Designing a minibinder against a SUKH-4 immunity protein

Picture a phenylalanine on a helix, with a leucine beside it, in a site otherwise crowded with aspartates and glutamates. It belongs to our target, the SUKH-4 immunity protein of a Streptomyces toxin-antitoxin system.

Here is the target sequence: MGDTYSPIPELNLLKEFDDECTDFYSPGFELREYGEGFWLDSENSEFDDRVIPFAQATMSGSLYALWRSDGRADLATLPVLFLGDEGDLYVVAHNLRDLFWDLLDEEFDGPAPTRQTYLDTRHAYLTWLKRNFGPTAPTFERSPMEEHGWRFVDWLLSVGEEDAADVVIENLDLFEVPRPA

And here is our starting binder, 67 residues long: MSRSQRAKRLLENMMAEHPDKAEEIEAMIALVSSGEPVPALRALKKLKDKYGDEYDYYFEELRKLMR

The two are predicted to dock like this:
Amino acid sequence: MGDTYSPIPELNLLKEFDDECTDFYSPGFELREYGEGFWLDSENSEFDDRVIPFAQATMSGSLYALWRSDGRADLATLPVLFLGDEGDLYVVAHNLRDLFWDLLDEEFDGPAPTRQTYLDTRHAYLTWLKRNFGPTAPTFERSPMEEHGWRFVDWLLSVGEEDAADVVIENLDLFEVPRPA
Amino acid sequence: MSRSQRAKRLLENMMAEHPDKAEEIEAMIALVSSGEPVPALRALKKLKDKYGDEYDYYFEELRKLMR
């Protein structure tokens, strides 16, 4: 008998849906082995211990990962990171449920009948999403970067990832998110 | 309309008003269409920083779509 896909019930639910799919339900999104992969061939064990990849985010191979910022038991509530295959880095979602709804905000702009198959798969995904996580997307007063970005910078610096921290700071400046007092 | 569709239309409107920057704006549209909106916003910020007020509206609207 094999282990479950992940220690996270929400990801295991998505894995079950994903296993039945033969097409994308979000462009470039593909579940990967939980906890596998190193961002840009990282060799920093402190970073790798708390940044947990679980999915391809783009056709080019960028990743979604959980940031295990603390010792919380409910891992589905951890912030989600975008790990760019060219080195971009930011907090993309407040948690997994936020990400799952955000996946619907991407469009595959392919020709028919490829587009029709894709639209059918997205309808199935939306139906699955509502059945498992409720009828509407969660709402937040602050964006993921406003909520988590500067704490992520501080953590990156604490583990010696100065270049990565600079990338996140550049994104915080881009989104005009000032450092909290 | 999805955030990606709104971002694409915003950039298409910008390209119509600034045809002298069409190549740069087409690159931004390609980025948004491929699910990479942050690099597109960064490129637009460079236009805004270099050429000023005529790009302010588009930068602010694209940034709002990504919040």

All the structures and binding effects we discuss are computed predictions, not experimental findings. Each round makes substitutions in the best binder so far, the parent, and only an improved variant replaces it.

We begin with R3E+L41I, in the binder's first and third helices. The starting design has no reliable pose, so neither old residue has known partners. The variant is thought to be less able to bind. It too lacks a reliable pose, leaving no contacts to explain why.

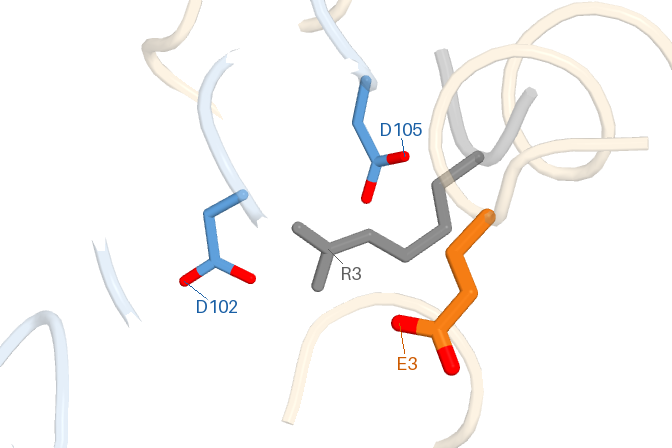
R3E near target Asp102 and Asp105, with the old side chain in gray, the new one in orange and target residues in blue. In every panel, a dashed line is a polar contact in that particular model; the text goes by what most predictions agree on, which may be fewer bonds.

Next comes V38S+M66L, in the third and fourth helices, again with no contacts to start from. Binding is expected to decrease relative to the parent. The placement stays uncertain, so the structure offers no reason.

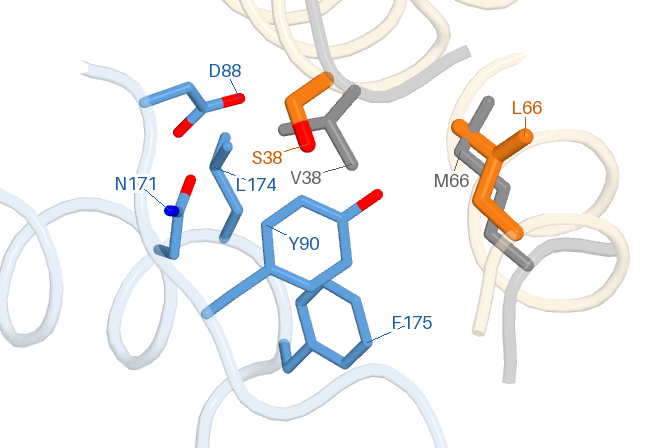
V38S+M66L near target Tyr90, Leu174 and Phe175.

Now take S4N+E36K, in the first helix and a loop of that same unsettled parent. With this pair, the binder is predicted to hold the target far more firmly, and we have a new parent. A pose emerges: binder Asn4 makes a backbone-to-backbone hydrogen bond with target Asp105, while Lys36 hydrogen-bonds to target Ser60 and forms a salt bridge with Asp85. A positive charge plausibly suits that acidic loop, though either substitution could be responsible.

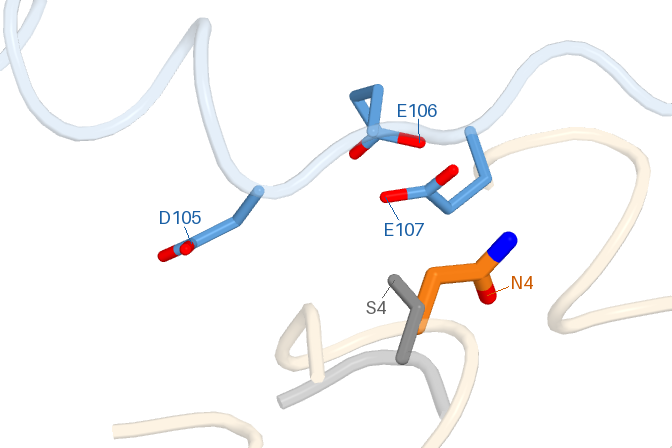
S4N near target Asp105, Glu106 and Glu107.

Consider P39N+R63A. Binder Pro39 grazes target Asp88, while Arg63 lies against target Phe175 and pairs with Glu176. Introduce these and you get a steep decline in predicted binding. The pose becomes unreliable, perhaps because alanine can replace neither of arginine's contacts.

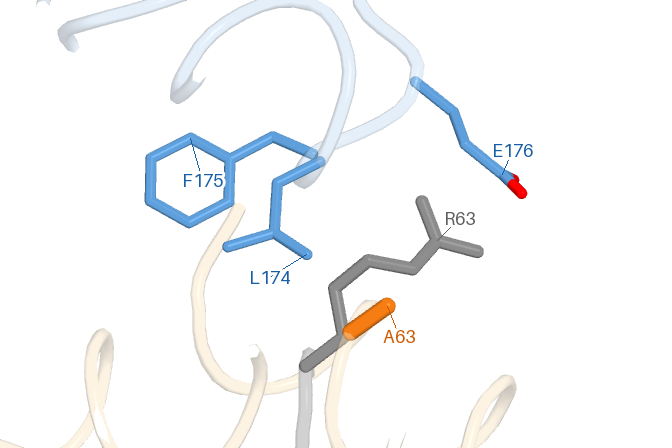
R63A near target Leu174, Phe175 and Glu176.

L41F+R63S changes that arginine along with binder Leu41, which nestles against target Leu174 and Phe175. This variant is thought to be much less able to bind. No dependable pose remains; the ring may crowd the hydrophobic patch, or serine may be too short.

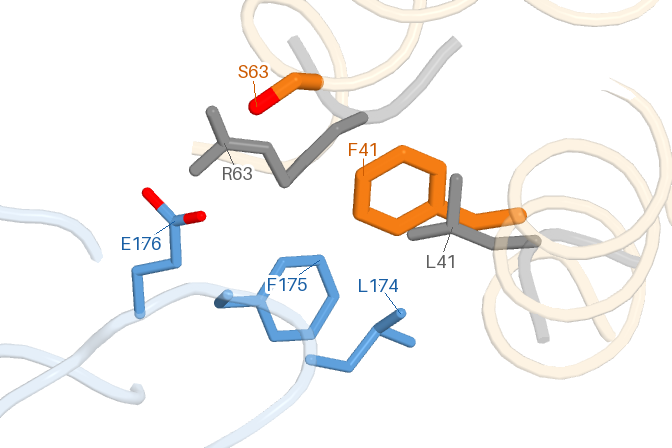
L41F+R63S near target Leu174, Phe175 and Glu176.

In N4D+M14A, binder Asn4 has its backbone bond to target Asp105, and Met14 has no lasting target contact. Binding is expected to fall sharply. The pose dissolves, possibly because aspartate brings negative charge to an acidic stretch, though losing methionine could also unsettle the binder's helix.

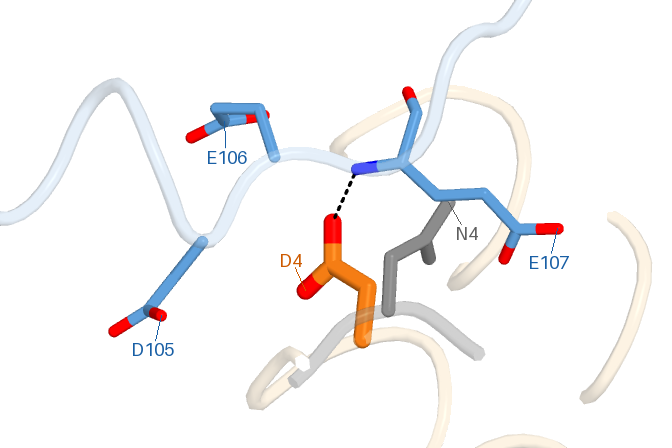
N4D near target Asp105, Glu106 and Glu107.

R3N+L41A replaces binder Arg3, salt-bridged to target Asp105, and the leucine against target Leu174 and Phe175. The modelled binder holds on far less firmly. Its placement is again uncertain, and giving up both a complementary charge and hydrophobic bulk is a likely cause.

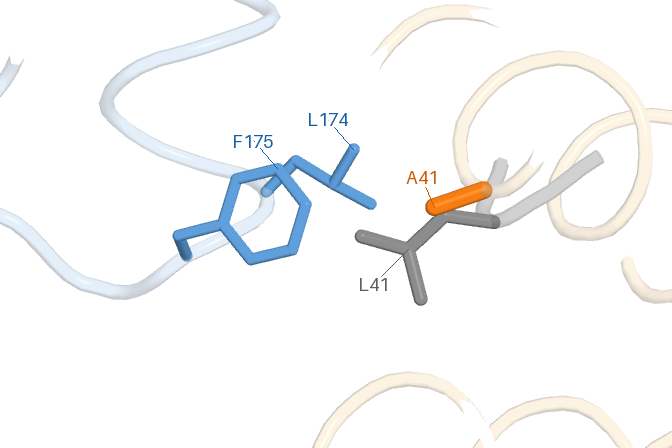
L41A near target Leu174 and Phe175.

Turn to S2F+E60L. Binder Ser2 rests against target Asp105, and Glu60 sits near the like charge of target Glu176. What you get is essentially no shift in predicted binding, so the parent stays. Phe2 only brushes target Asp102, Leu104 and Asp105, Leu60 finds no regular partner, and binder Lys8 loses its salt bridge to target Asp109. Relieved repulsion and lost attraction may cancel.

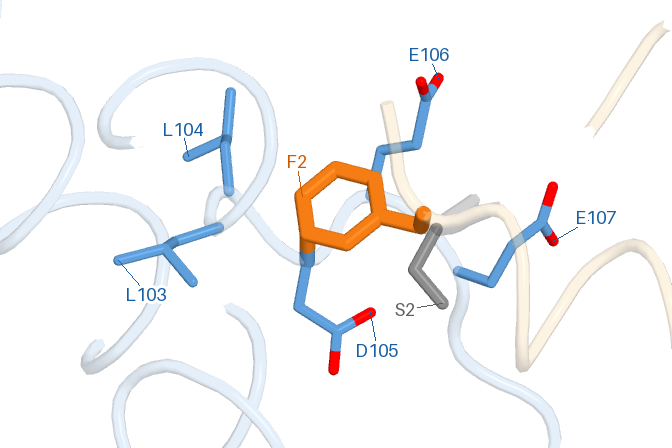
S2F near target Leu104, Asp105 and Glu106, with the old binder laid onto the new pose.

Q5I+K36E alters binder Gln5, which leans on target Glu107, and the lysine engaging target Ser60 and Asp85. The variant is thought to be less able to bind. Ile5 still meets Glu107 and Glu36 still bonds to Ser60, but the glutamate now faces Asp85. That repulsion probably matters, even though binder Arg3 gains a salt bridge to target Asp102.

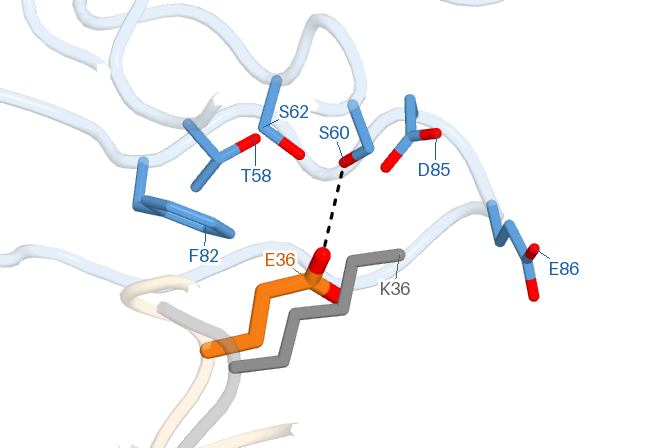
K36E near target Ser60, Asp85 and Glu86.

K36M+L41I revisits that lysine, together with the leucine on the target's hydrophobic patch. Binding is expected to decrease. Ile41 keeps both of leucine's partners, while Met36 lies against target Thr58, without the hydrogen bond or salt bridge. Binder Arg3 reaches target Asp102 and Arg63 bonds to the backbone of target Leu174, but these apparently do not compensate.

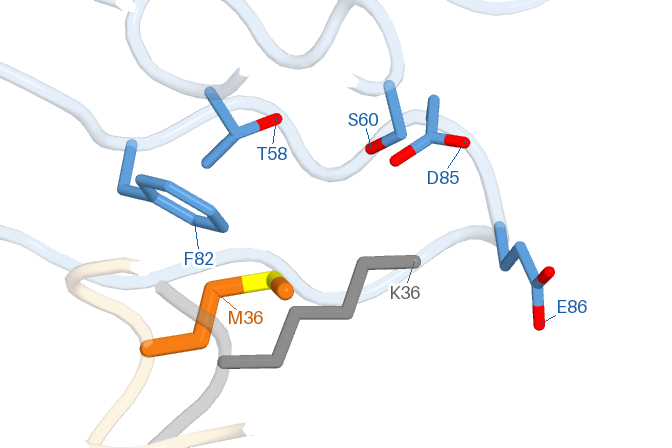
K36M near target Thr58, Ser60 and Asp85.

Q5M+R63Y replaces the binder's glutamine beside target Glu107 and its arginine spanning target Phe175 and Glu176. The predicted hold is far weaker. No trustworthy pose survives, so we can only suspect that a rigid ring fits poorly at position 63.

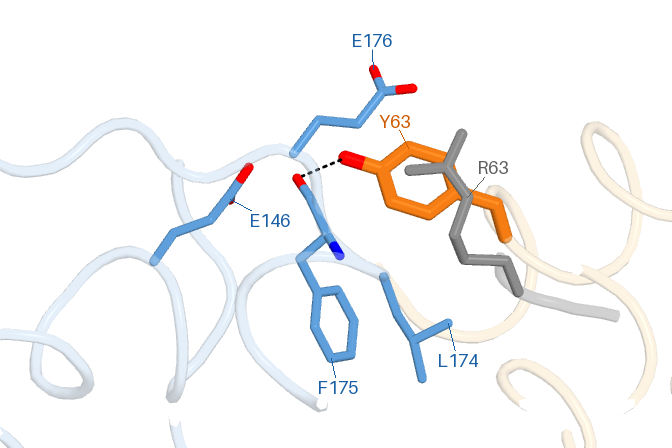
R63Y near target Leu174, Phe175 and Glu176.

Now N13E+P39S. Binder Asn13 has no consistent target contact, and Pro39 just reaches target Asp88. You get a large improvement in predicted binding, and this becomes the parent. Yet Glu13 stays out of contact and Ser39 still only grazes Asp88. Elsewhere, binder Arg3 pairs with target Asp102, and Asn4 trades its backbone bond for simple contact with Asp105. The contacts don't explain so large a gain; replacing proline may let the third helix settle differently.

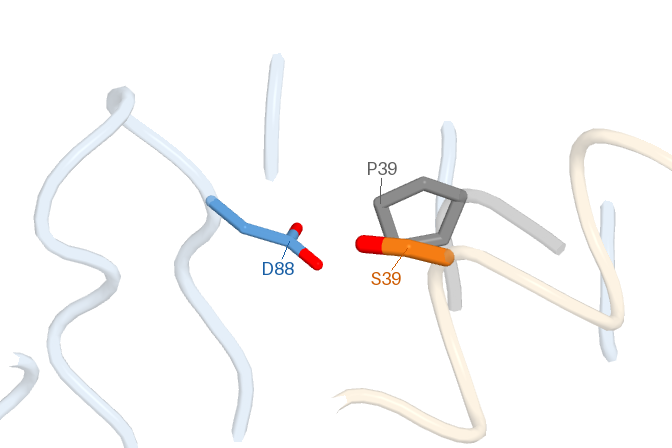
P39S near target Asp88.

R63H+R67E changes two binder arginines, salt-bridged to target Glu176 and Glu146 respectively. The variant is thought to be far less able to bind. His63 keeps only the contact with target Phe175, Glu67 has no steady partner, and binder Asn4 leaves target Asp105. Losing both bridges with no polar contact in exchange is the likely cost.

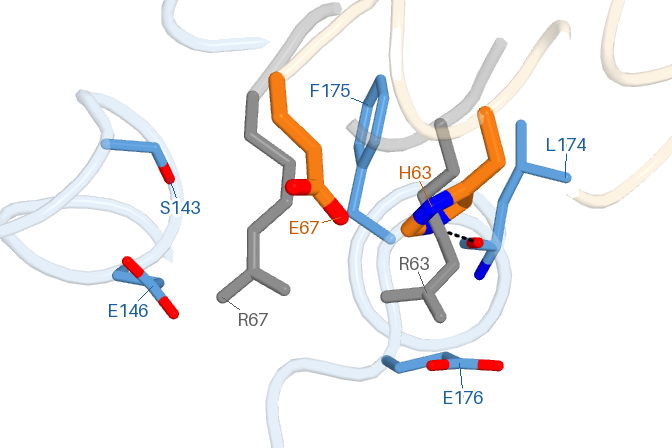
R63H+R67E near target Glu146, Phe175 and Glu176.

In V38L+S39K, binder Val38 sits against target Tyr90 and Phe175, and Ser39 skims Asp88. Binding is expected to drop steeply. Yet Leu38 adds contact with target Asn171, Lys39 pairs with target Glu86, and binder Arg63 bonds to the target's Leu174 backbone. Binder Asn4 loses target Asp105, and Glu60 moves away from target Glu176. Perhaps the larger side chains displace the binder, but the contacts give no clear answer.

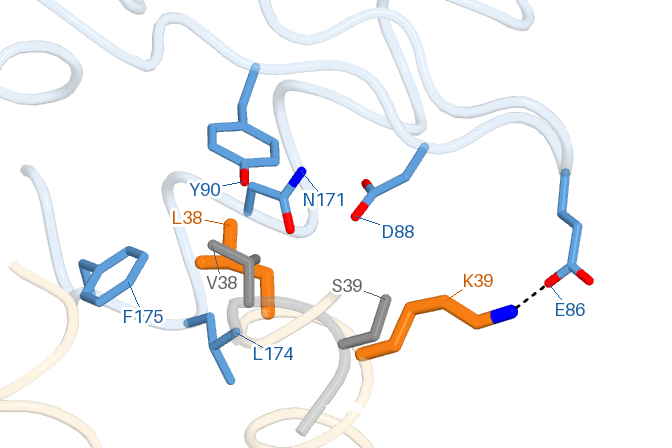
V38L+S39K near target Glu86, Tyr90, Asn171 and Phe175.

Take R63Q+K64D. Binder Arg63 touches target Phe175 and pairs with Glu176, while Lys64 has no lasting partner. The binder is predicted to hold more firmly, and becomes the parent. Gln63 hydrogen-bonds to the backbone of target Leu174, and Asp64 stays out of contact. Binder Arg67 swaps target Glu146 for the Phe175 backbone, and Glu60 is no longer near target Glu176. Glutamine seems to have the reach and polarity to bond at the end of this target helix, though Asp64 may contribute.

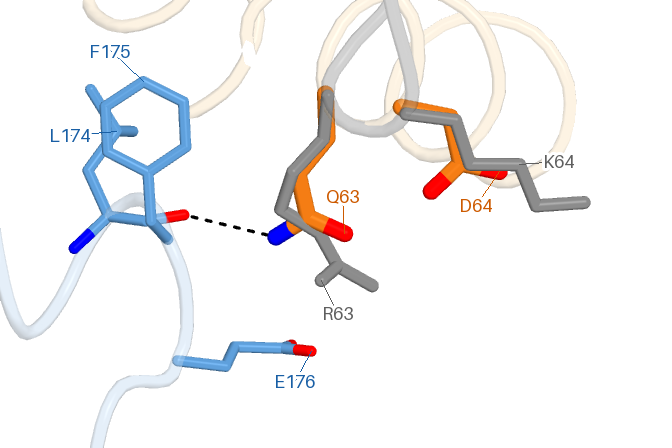
R63Q+K64D near target Leu174, Phe175 and Glu176.

Q63R+M66A changes that backbone-bonded glutamine and binder Met66, which lies against target Phe175. You get a decline in predicted binding. Arg63 and Arg67 regain their salt bridges but give up the backbone bonds, while binder Asn4 and Lys36 pick up target Glu106 and Thr58. Ala66 still touches Phe175, presumably covering less of it. The backbone bonds, the methionine or both may outweigh those bridges.

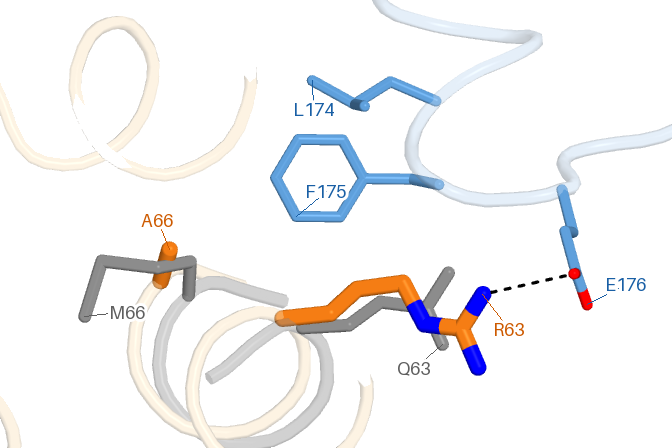
Q63R+M66A near target Leu174, Phe175 and Glu176.

In S33H+R67M, binder Ser33 brushes target Asp109, and Arg67 bonds to the backbone of target Phe175. This variant is thought to be less able to bind. His33 brushes target Glu107 instead, and Met67 rests against Glu146 and Phe175. Methionine's side chain cannot donate a hydrogen bond, which may account for the loss.

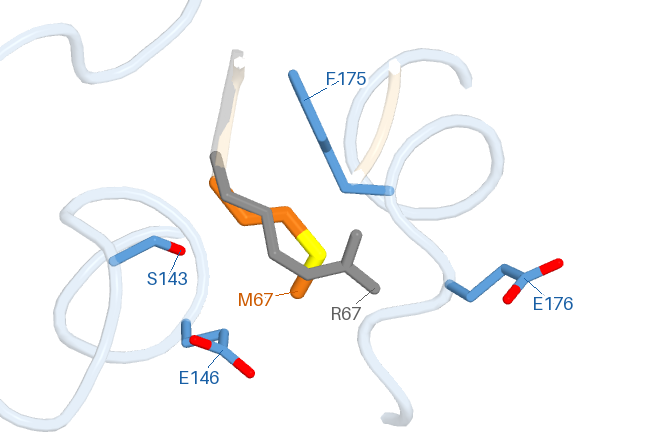
R67M near target Glu146 and Phe175.

Consider K36N+L41W. Binder Lys36 now engages target Ser60, Asp85 and Glu86, and Leu41 still meets target Leu174 and Phe175. Binding is expected to decrease greatly. The pose becomes unreliable; asparagine lacks the charge, and tryptophan may be too bulky.

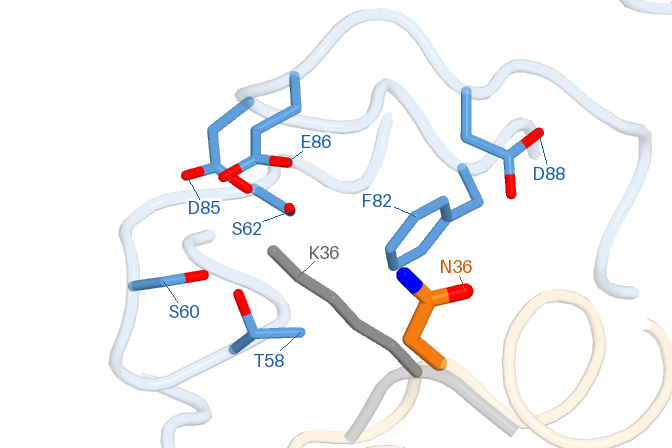
K36N near target Ser60, Asp85 and Glu86.

Our best design therefore carries S4N+N13E+E36K+P39S+R63Q+K64D. It has a confidently modelled interface and is predicted to bind far better than the start.

Here is its sequence: MSRNQRAKRLLEEMMAEHPDKAEEIEAMIALVSSGKPVSALRALKKLKDKYGDEYDYYFEELQDLMR

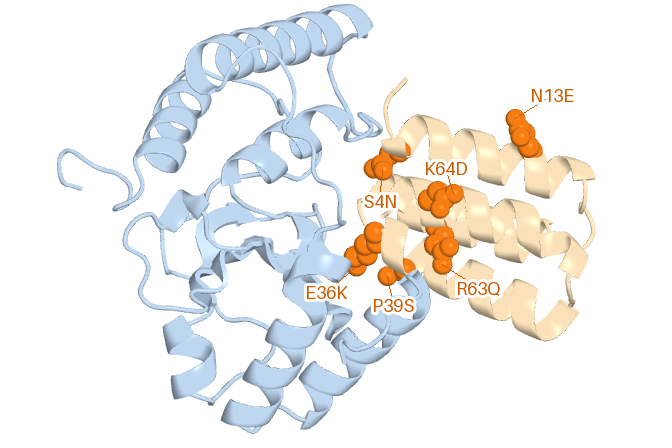
The whole final complex, with the target in pale blue, the binder in pale orange and side chains that differ from the start as orange spheres.

So what does this target want? The predictions favor a hydrophobic center, with binder Val38, Leu41, Phe59, Met66 and the chain of Lys45 covering target Tyr90, Leu174 and Phe175. Beside it, they favor hydrogen-bond donors, Gln63 and Arg67, directed at the backbone of target Leu174 and Phe175.

Around that center, they favor well-placed positive charges: binder Lys36 for target Asp85 and Glu86, Arg42 for Asp88, and Lys8 for Asp109. Polar binder residues Ser2, Asn4 and Gln5 follow the target loop from Asp105 to Glu107, and the small Ser39 is preferred in the pairings tried.

They disfavor removing the positive charge at binder position 36, placing acid at 4, resizing the side chains at 38 and 41, and putting very short or aromatic residues at 63. Because substitutions come in pairs, each of these preferences is an inference. And an extra salt bridge does not by itself promise better predicted binding.